# Design review: a nanobody against Ycf3

Target, archaeal photosystem I assembly protein Ycf3 (possibly a single domain): MYRQWGKYELALEYFQKALEIDEKLKDIRRKATRLNNIGIVYQNWDKPGKALEYFQKSLKLFEELNDAENIAGIMKNIKNLT

Starting nanobody (VHH): QVQLQESGGGLVQPGGSLRLSCAASGRILSDAIMSWFRQAPGKEREFVATAFRSSGKTFYADSVQGRFTVSRDNAKNTVYLQMNSLKPEDTAVYYCAIFQLGPDSEFRSYWGQGTQVTVSS

Modelled complex:
């Protein structure tokens, strides 16, 4: 683990690499989940604008999947942005 | 600046219906998320329903699925919540919310004052 990297930068690197794999495999549900997780990282990093950007990307995919449970969860995350 | 005004709350008997309205004014962006939340006494504010502008699709919390219908009138910048088959557990203050990015991609949330819905005999 690189000392100059914070926990948020490492988490983002992990999720962005996972997102590349999900895109290659065309796994839309996993991609939607990764985007939500990236949003949560930005939320915890106190970057609510970036958080909403990624939550919106995740919502668009779960909307296409008609996944009401995950949409409700993401709306809870959005409500908790400051 | 976005301002929201809810209306349509009131006292209703179990099994009854109410229609809530949320009138929005100000600059509402095309990618804004408009939704309904509610808060019962002593509980956290919880998601109720949303309608996505681009697709027209609607999504609901499990507790209201099949009983509530969200709709919008884009010409009037108004969102509606039709609540049917009301139960005592639906008693709450109902809030309309808009979430969008500001001019510099800054997070903006807008909430109405809320409208009380009371379901009781």
């Amino acid at each position: 683990m690189y000392r100059q990297w914070g926990k948020y930068e490492l988490a983002l690197e992990y999720f962005q690499k996972a997102l590349e794999i999900d895109e290659k495999l065309k796994d839309i549900r996993r991609k939607a989940t990764r985007l939500n997780n990236i949003g949560i990282v930005y939320q915890n990093w106190d970057k609510p604008g970036k958080a909403l950007e990624y939550f919106q990307k995740s919502l668009k995919l779960f909307e296409e999947l008609n996944d009401a449970e995950n949409i409700a969860g993401i709306m809870k995350n959005i409500k908790n942005l400051t | 600046q976005v301002q929201l005004q809810e209306s349509g709350g009131g006292l209703v008997q179990p099994g009854g219906s109410l229609r809530l309205s949320c009138a929005a004014s100000g600059r509402i962006l095309s990618d804004a998320i408009m939704s309904w939340f509610r808060q019962a006494p002593g509980k956290e504010r919880e998601f109720v329903a949303t309608a996505f502008r681009s697709s027209g699709k609607t999504f609901y919390a499990d507790s209201v699925q099949g009983r509530f219908t969200v709709s919008r009138d884009n010409a009037k910048n108004t969102v509606y919540l039709q609540m049917n088959s009301l139960k005592p557990e639906d008693t709450a203050v109902y809030y309309c919310a808009i979430f969008q990015l500001g001019p510099d991609s800054e997070f903006r949330s807008y909430w109405g004052q809320g409208t009380q819905v009371t379901v009781s005999s």

The site was a largely helical surface. Target Leu52, Leu59, Ile71, Met75 and Ile78 supplied hydrophobic side chains, alongside polar Gln56 and Asn66 and charged Glu63 and Lys79. The starting nanobody met it with all three CDR loops and several framework residues. Numbering is sequential along each chain and follows no antibody scheme.

All structures were predicted, and binding outcomes were computed from their interfaces rather than measured. Each variant was built on and compared with the baseline, the best design up to that point.

## Ser55Asp + Phe107Leu

The predicted interaction of the Ser55Asp + Phe107Leu variant lost much strength against the starting design, and no reliable pose emerged. Ser55 in CDR2 had hydrogen-bonded to target Glu63, while Phe107 in CDR3 had covered target Pro48, Leu52, Leu81 and Thr82. Aspartate may have repelled the glutamate, but the mutations' effects could not be separated.

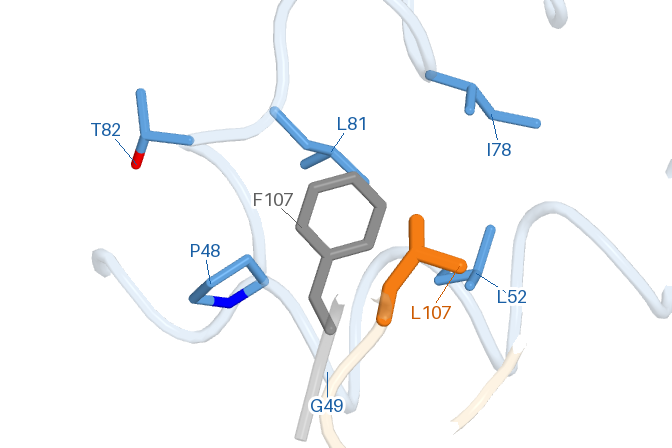
Phe107Leu, laid onto the earlier pose near target Pro48, Leu52 and Leu81, with the old side chain gray, the new one orange and target residues blue. Here and below, any dashes link polar atoms that lie close in one sampled model; some don't hold up in repeat predictions, and the text doesn't count them.

## Ile33Leu

The effect of Ile33Leu on predicted binding was positive, and this variant became the baseline. The CDR1 side chain stayed against target Gln56 but exchanged target Met75 for Leu59. Leucine branches farther from the backbone than isoleucine, which may have suited this surface. Binder Phe47, Thr50 and Phe52 gained contact with target Ile71, Met75 and Gln56, respectively. Meanwhile, Phe52 left target Glu63 and Ile71, and binder Ser55 lost its hydrogen bond.

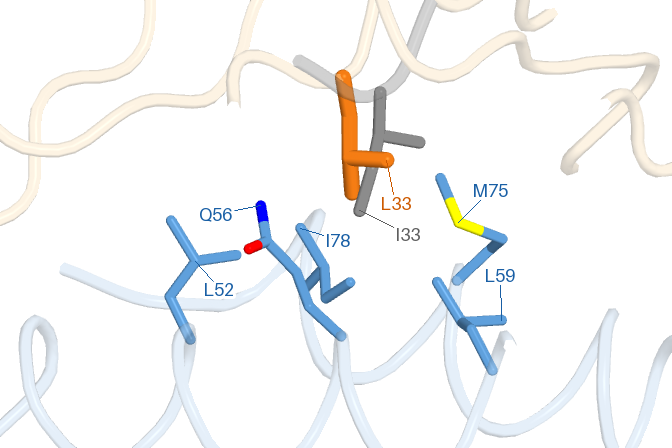
Ile33Leu beside target Gln56, Leu59 and Met75.

## Phe99Val + Phe107Leu

The modelled interaction between the target and the Phe99Val + Phe107Leu variant suffered badly. In CDR3, Phe99 had rested on target Ile78 and Lys79, and Phe107 on target Pro48, Leu52 and Leu81. Shrinking both may have removed too much nonpolar surface, though the variant could not be placed with confidence.

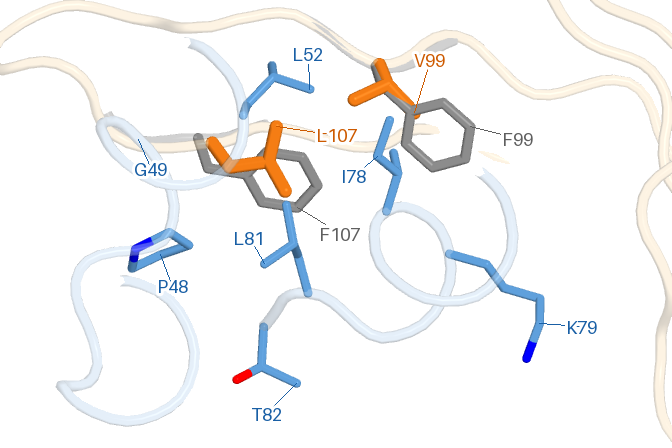
Phe99Val + Phe107Leu on the earlier pose, with target Pro48, Leu52, Ile78 and Lys79.

## Lys57Arg + Thr58Asn

With Lys57Arg + Thr58Asn in CDR2, predicted affinity fell sharply. Lys57 had formed a salt bridge with target Glu63, which Thr58 only grazed. Arginine kept the charge, so its bulkier tip or a local backbone change from asparagine might have been responsible. There was no dependable pose to decide between them.

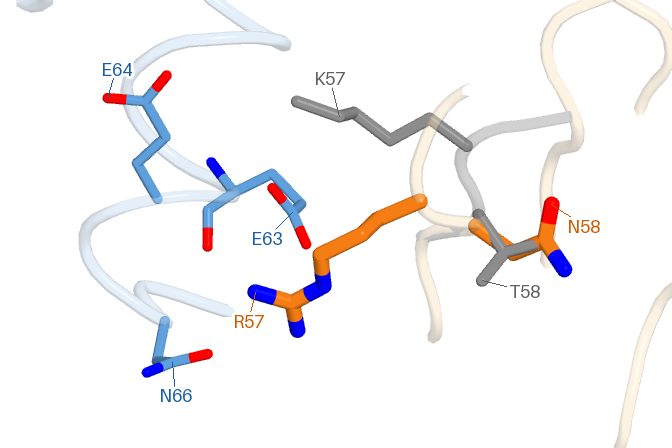
Lys57Arg + Thr58Asn on the earlier pose, near target Glu63, Glu64 and Asn66.

## Leu33Ser + Leu101Tyr

The Leu33Ser + Leu101Tyr variant made a far weaker predicted interaction than the baseline, with uncertain placement. Leu33 had contacted target Gln56 and Leu59, and Leu101 in CDR3 had lain against target Gly49, Leu52 and Glu53. Serine probably gave up hydrophobic packing, while tyrosine may have crowded the helix.

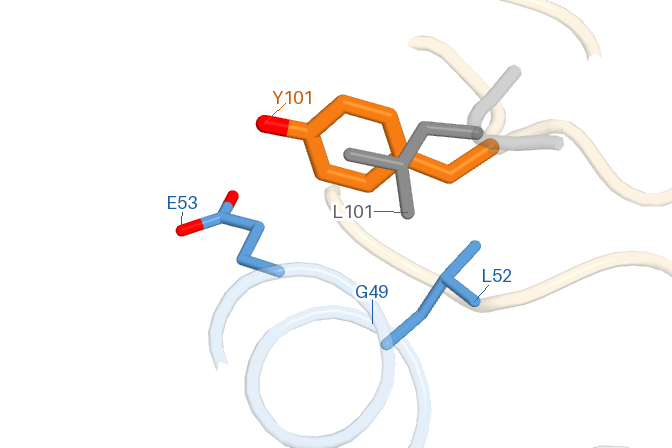
Leu101Tyr on the earlier pose, beside target Gly49, Leu52 and Glu53.

## Phe59Ile + Phe99Tyr

The effect of Phe59Ile + Phe99Tyr on computed binding was strongly negative, leaving no trustworthy pose. Phe59 in CDR2 had spanned target Leu59, Glu63 and Ile71, which a shorter, branched side chain might not manage. Tyrosine at 99 added a hydroxyl to the ring that had met target Ile78 and Lys79, potentially costly if buried without a partner.

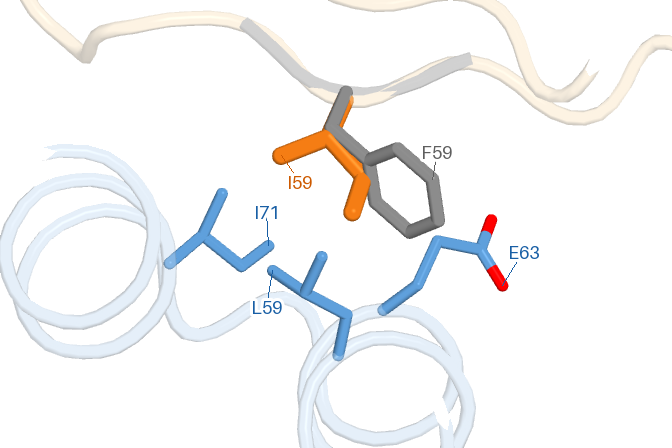
Phe59Ile on the earlier pose, with target Leu59, Glu63 and Ile71.

## Leu33Ile + Arg53Trp

The predicted interaction with the Leu33Ile + Arg53Trp variant suffered severely, and its geometry was uncertain. Reverting position 33 removed the leucine that had met target Gln56 and Leu59. Because the starting design had docked with isoleucine, Arg53Trp in CDR2 probably contributed. Arg53 had made no consistent target contact, so the contacts did not explain how.

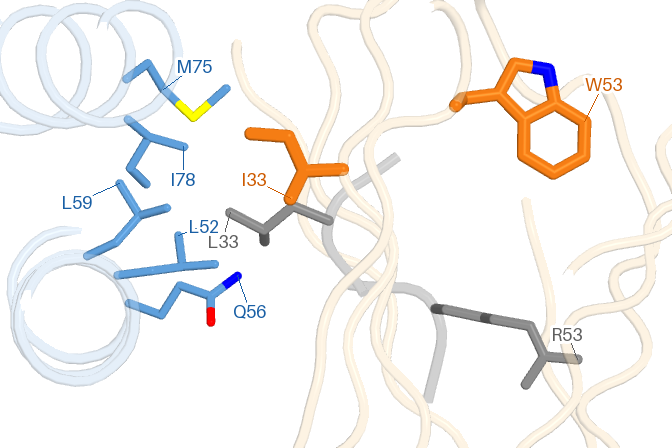
Leu33Ile + Arg53Trp with target Gln56, Leu59 and Met75.

## Leu33Ile + Ser35Thr

When Leu33Ile + Ser35Thr went into CDR1, predicted affinity fell. Ile33 returned from target Leu59 to Met75, which position 35 only brushed as either serine or threonine. Binder Ser55 and Lys57 regained hydrogen bonds to target Glu63, but Phe37, Phe47 and Phe52 lost packing against target Met75, Ile71 and Gln56, respectively. This partial return to the starting arrangement was consistent with a preference for leucine at 33.

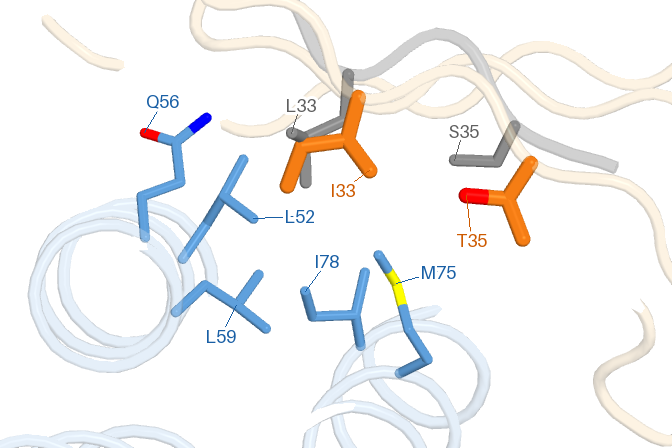
Leu33Ile + Ser35Thr near target Gln56, Leu59 and Met75.

## Leu33Tyr + Lys57Tyr

The modelled interaction of the Leu33Tyr + Lys57Tyr variant lost a great deal of strength against the baseline. No convincing complex formed. Tyrosine at 57 could not replace lysine's salt bridge to target Glu63, and a ring at 33 may have been too large for the space by target Gln56 and Leu59.

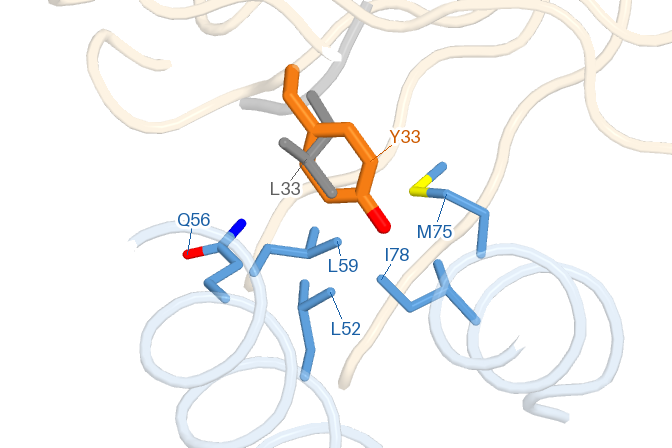
Leu33Tyr on the earlier pose, among target Gln56, Leu59 and Met75.

## Leu29Ala + Asp31Asn

The effect of Leu29Ala + Asp31Asn on predicted binding was strongly positive, and both CDR1 mutations entered the baseline. The contacts did not explain the gain: position 29 had no lasting target contact before or after, and position 31 kept its backbone hydrogen bond to target Gln56. Removing a negative charge near a partly acidic helix might have helped, as might a change in the loop's preferred shape. Neither mutation was tested alone.

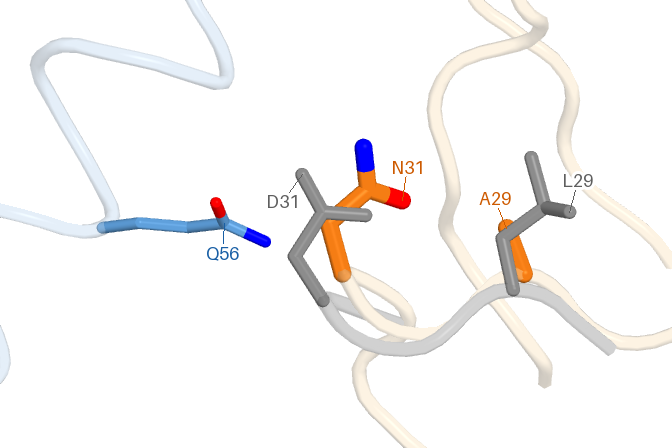
Leu29Ala + Asp31Asn with target Gln56.

## Gln100Glu + Ser105Asp

The computed interaction with the Gln100Glu + Ser105Asp variant suffered heavily, with no reliable placement. In CDR3, Gln100 had only skimmed target Leu52, and Ser105 target Gly49. Little packing was at stake, so the added negative charge may have repelled target Glu53 or disturbed an already acidic loop.

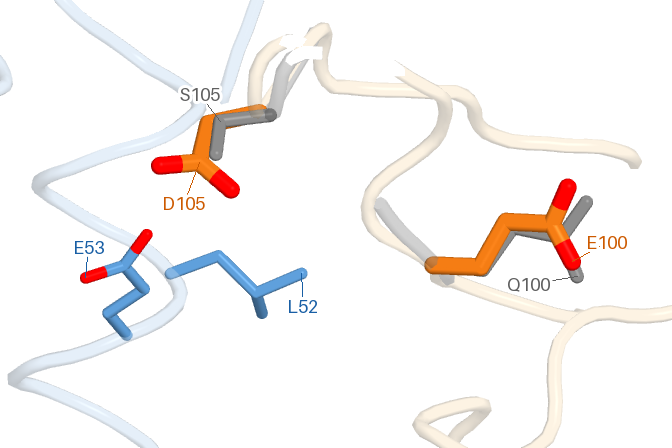
Gln100Glu + Ser105Asp on the earlier pose, near target Leu52 and Glu53.

## Met34Leu + Leu101Ile

With Met34Leu + Leu101Ile in the binder, predicted affinity roughly held, and neither mutation was carried forward. Ile101 met target Gly49, Leu52 and Glu53 as leucine had, suggesting that this patch accepted either isomer. Position 34 in CDR1 still made no regular target contact, while binder Leu33 picked up contact with target Gln56.

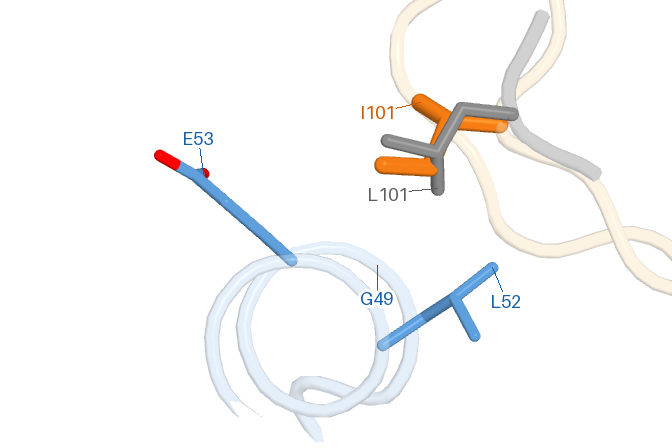
Leu101Ile against target Gly49, Leu52 and Glu53.

## Phe52Val + Phe99Glu

The Phe52Val + Phe99Glu variant lost much of the baseline's predicted strength and had no well-defined pose. In this baseline, Phe52 in CDR2 had lain against target Gln56 and Lys60, and valine offered less reach. Glutamate at 99 could in principle have paired with target Lys79, but it replaced a ring packed against hydrophobic target Ile78, probably a poor trade.

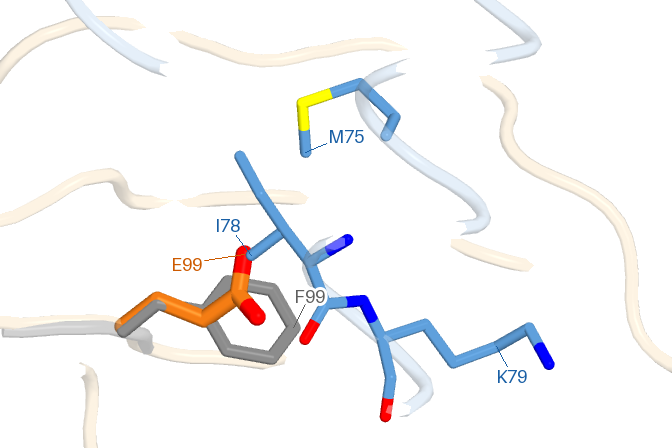
Phe99Glu on the earlier pose, by target Met75, Ile78 and Lys79.

## Phe59Ile + Leu101Ile

The effect of Phe59Ile + Leu101Ile on modelled binding was markedly negative, and the complex was left uncertain. Ile101 had been tolerated alongside Met34Leu, so suspicion fell on losing the Phe59 ring from target Leu59, Glu63 and Ile71. That inference also fitted the earlier Phe59Ile variant.

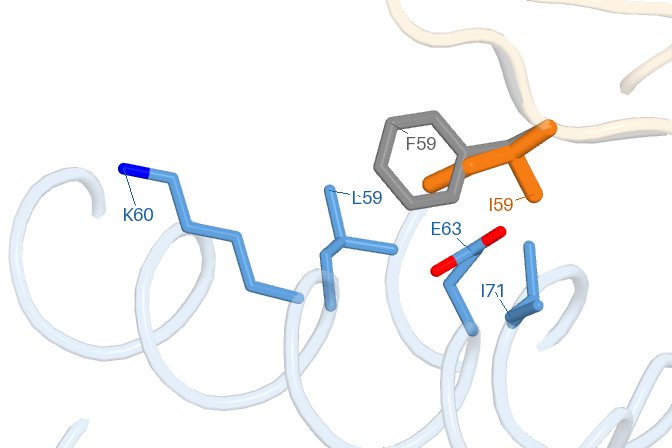
Phe59Ile on the earlier pose, near target Leu59, Lys60, Glu63 and Ile71.

## Phe52Leu + Lys57Arg

The predicted interaction with the Phe52Leu + Lys57Arg variant suffered greatly. Binder Leu52 lost the ring's contact with target Gln56 and scarcely reached target Lys60, while binder Leu33 left target Met75. Arg57 formed salt bridges with target Glu63 and Glu64 but lacked lysine's packing against Glu63. The additional charge pairing apparently could not compensate for poorer packing.

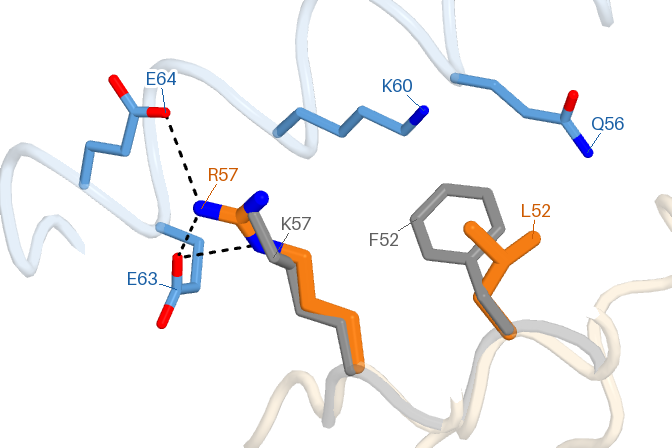
Phe52Leu + Lys57Arg with target Gln56, Lys60, Glu63 and Glu64.

## Ser105Ala + Phe107Leu

When Ser105Ala + Phe107Leu went into CDR3, predicted affinity fell steeply. Leu107 retained target Pro48, Leu52 and Leu81, and Ala105 remained marginally in touch with target Gly49. Binder Leu33 shifted from target Met75 to Gln56. These modest differences did not account for so large a loss.

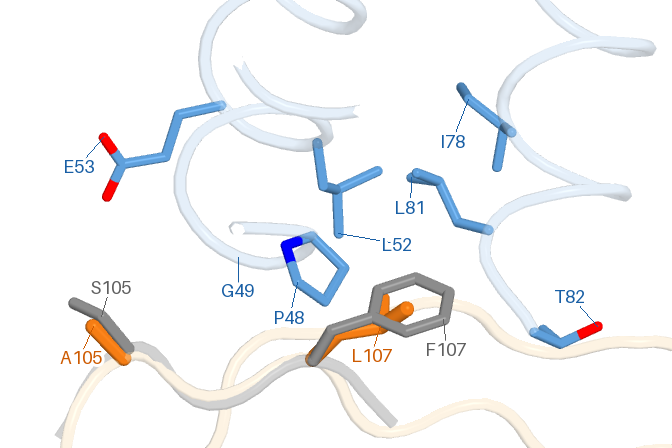
Ser105Ala + Phe107Leu beside target Pro48, Gly49, Leu52 and Leu81.

## Leu33Ala + Phe52Tyr

The computed interaction of the Leu33Ala + Phe52Tyr variant was much weaker than the baseline's, with no credible pose. Alanine removed most of the side chain that had touched target Met75, possibly leaving a gap. Tyrosine added a hydroxyl to the ring by target Gln56 and Lys60, and its share of the loss was unknown.

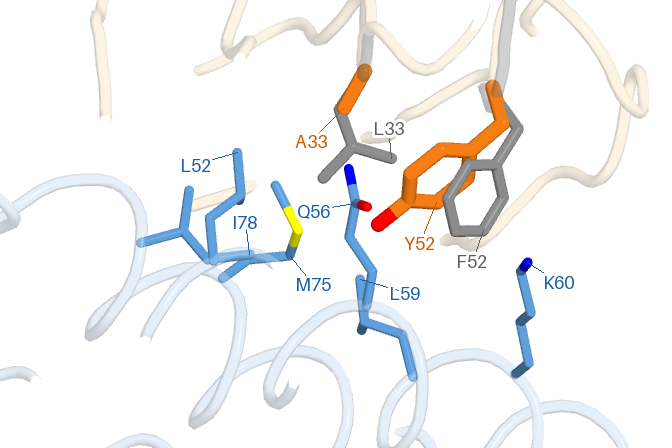
Leu33Ala + Phe52Tyr on the earlier pose, with target Gln56, Lys60 and Met75.

## Ser35Ala + Phe107Ala

The effect of Ser35Ala + Phe107Ala on predicted binding was positive, and the pair joined the baseline. Ala107 kept target Pro48 and Leu52 but gave up Leu81, while Ala35 still only grazed target Met75. Framework Arg45 gained a backbone hydrogen bond to target Lys79, and Leu33 gained target Gln56. Binder Phe52 moved from target Gln56 and Lys60 to Glu63, and Phe47 left target Ile71. Smaller side chains may have let the nanobody settle differently, though neither mutation could be credited alone.

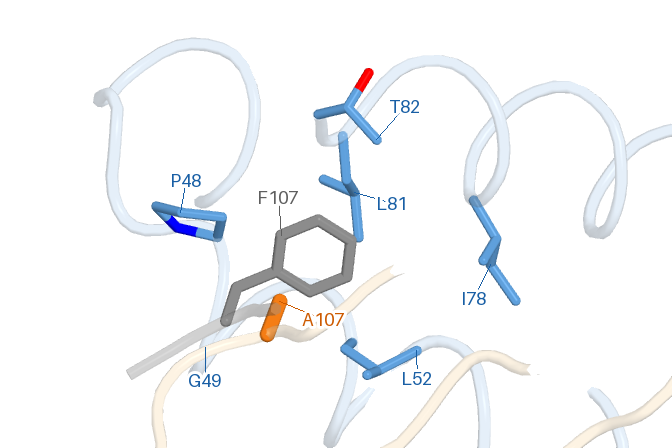
Phe107Ala near target Pro48, Leu52 and Leu81.

## Asn31Leu + Leu101Met

The modelled interaction with the Asn31Leu + Leu101Met variant suffered a large loss. Leu31 kept the backbone hydrogen bond to target Gln56, and Met101 still met target Gly49 and Leu52. Binder Arg45 lost its hydrogen bond to target Lys79, which may have contributed, but the contacts at the mutated positions offered no explanation.

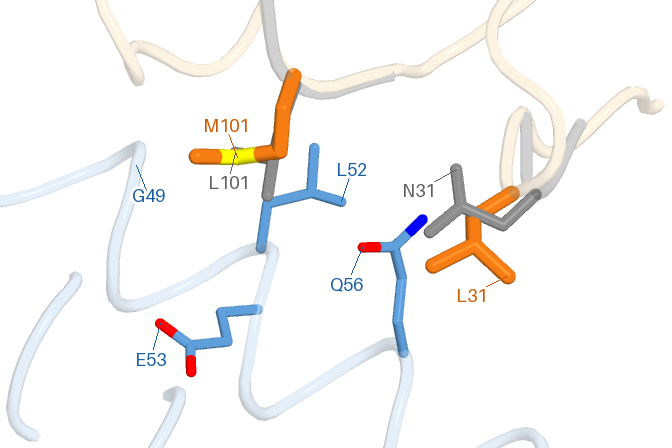
Asn31Leu + Leu101Met with target Gly49, Leu52, Glu53 and Gln56.

## Leu29Ala + Asp31Asn + Ile33Leu + Ser35Ala + Phe107Ala

The best design overall carried these five mutations. Its interface was modelled confidently, and its predicted binding was far better than that of the starting nanobody.

Final sequence: QVQLQESGGGLVQPGGSLRLSCAASGRIASNALMAWFRQAPGKEREFVATAFRSSGKTFYADSVQGRFTVSRDNAKNTVYLQMNSLKPEDTAVYYCAIFQLGPDSEARSYWGQGTQVTVSS

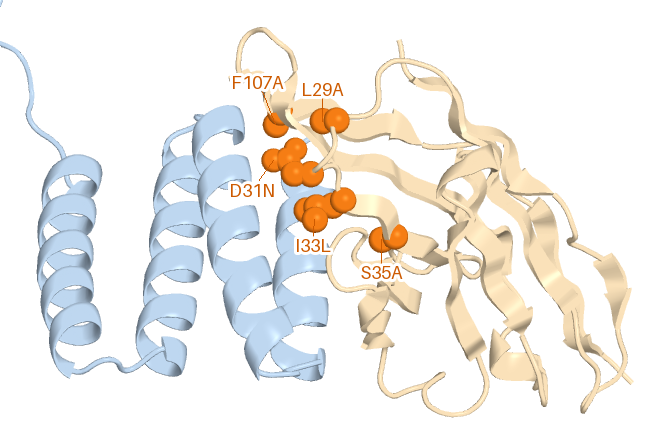
The whole final complex, with the target pale blue, the binder pale orange and side chains that differ from the start as orange spheres.

## What the predictions favored

The predictions favored broad hydrophobic packing across the target's helices. In the final design, framework Phe37, Phe47 and Trp111, with CDR2 Thr50, together covered target Ala72, Met75 and Lys79, although none was varied. Leu33 met target Gln56 and Leu59, and its advantage over isoleucine was the only gain traced to a single mutation. Variants with serine, alanine or tyrosine there fared far worse.

Phenylalanine was the safest choice at binder 52 and 59, around target Glu63 and Ile71, and at 99, against target Ile78 and Lys79. Every variant replacing one of these rings lost heavily, always with a second mutation present. Position 101 accepted leucine or isoleucine. Position 107 needed no ring when alanine there accompanied Ala35, yet every variant containing Leu107 did poorly.

Polar contacts completed the interface. Binder Ser55 and Lys57 hydrogen-bonded around target Glu63 and Asn66, Glu44 and Arg45 engaged target Lys79, and Asn31, favored together with Ala29, made a backbone hydrogen bond to target Gln56.

On this mostly paired evidence, the predictions favored keeping Leu33, Lys57 and the phenylalanines at 52, 59 and 99, along with both retained pairs, while avoiding arginine or tyrosine at 57, tryptophan at 53, and new acidic side chains at 55, 99, 100 and 105.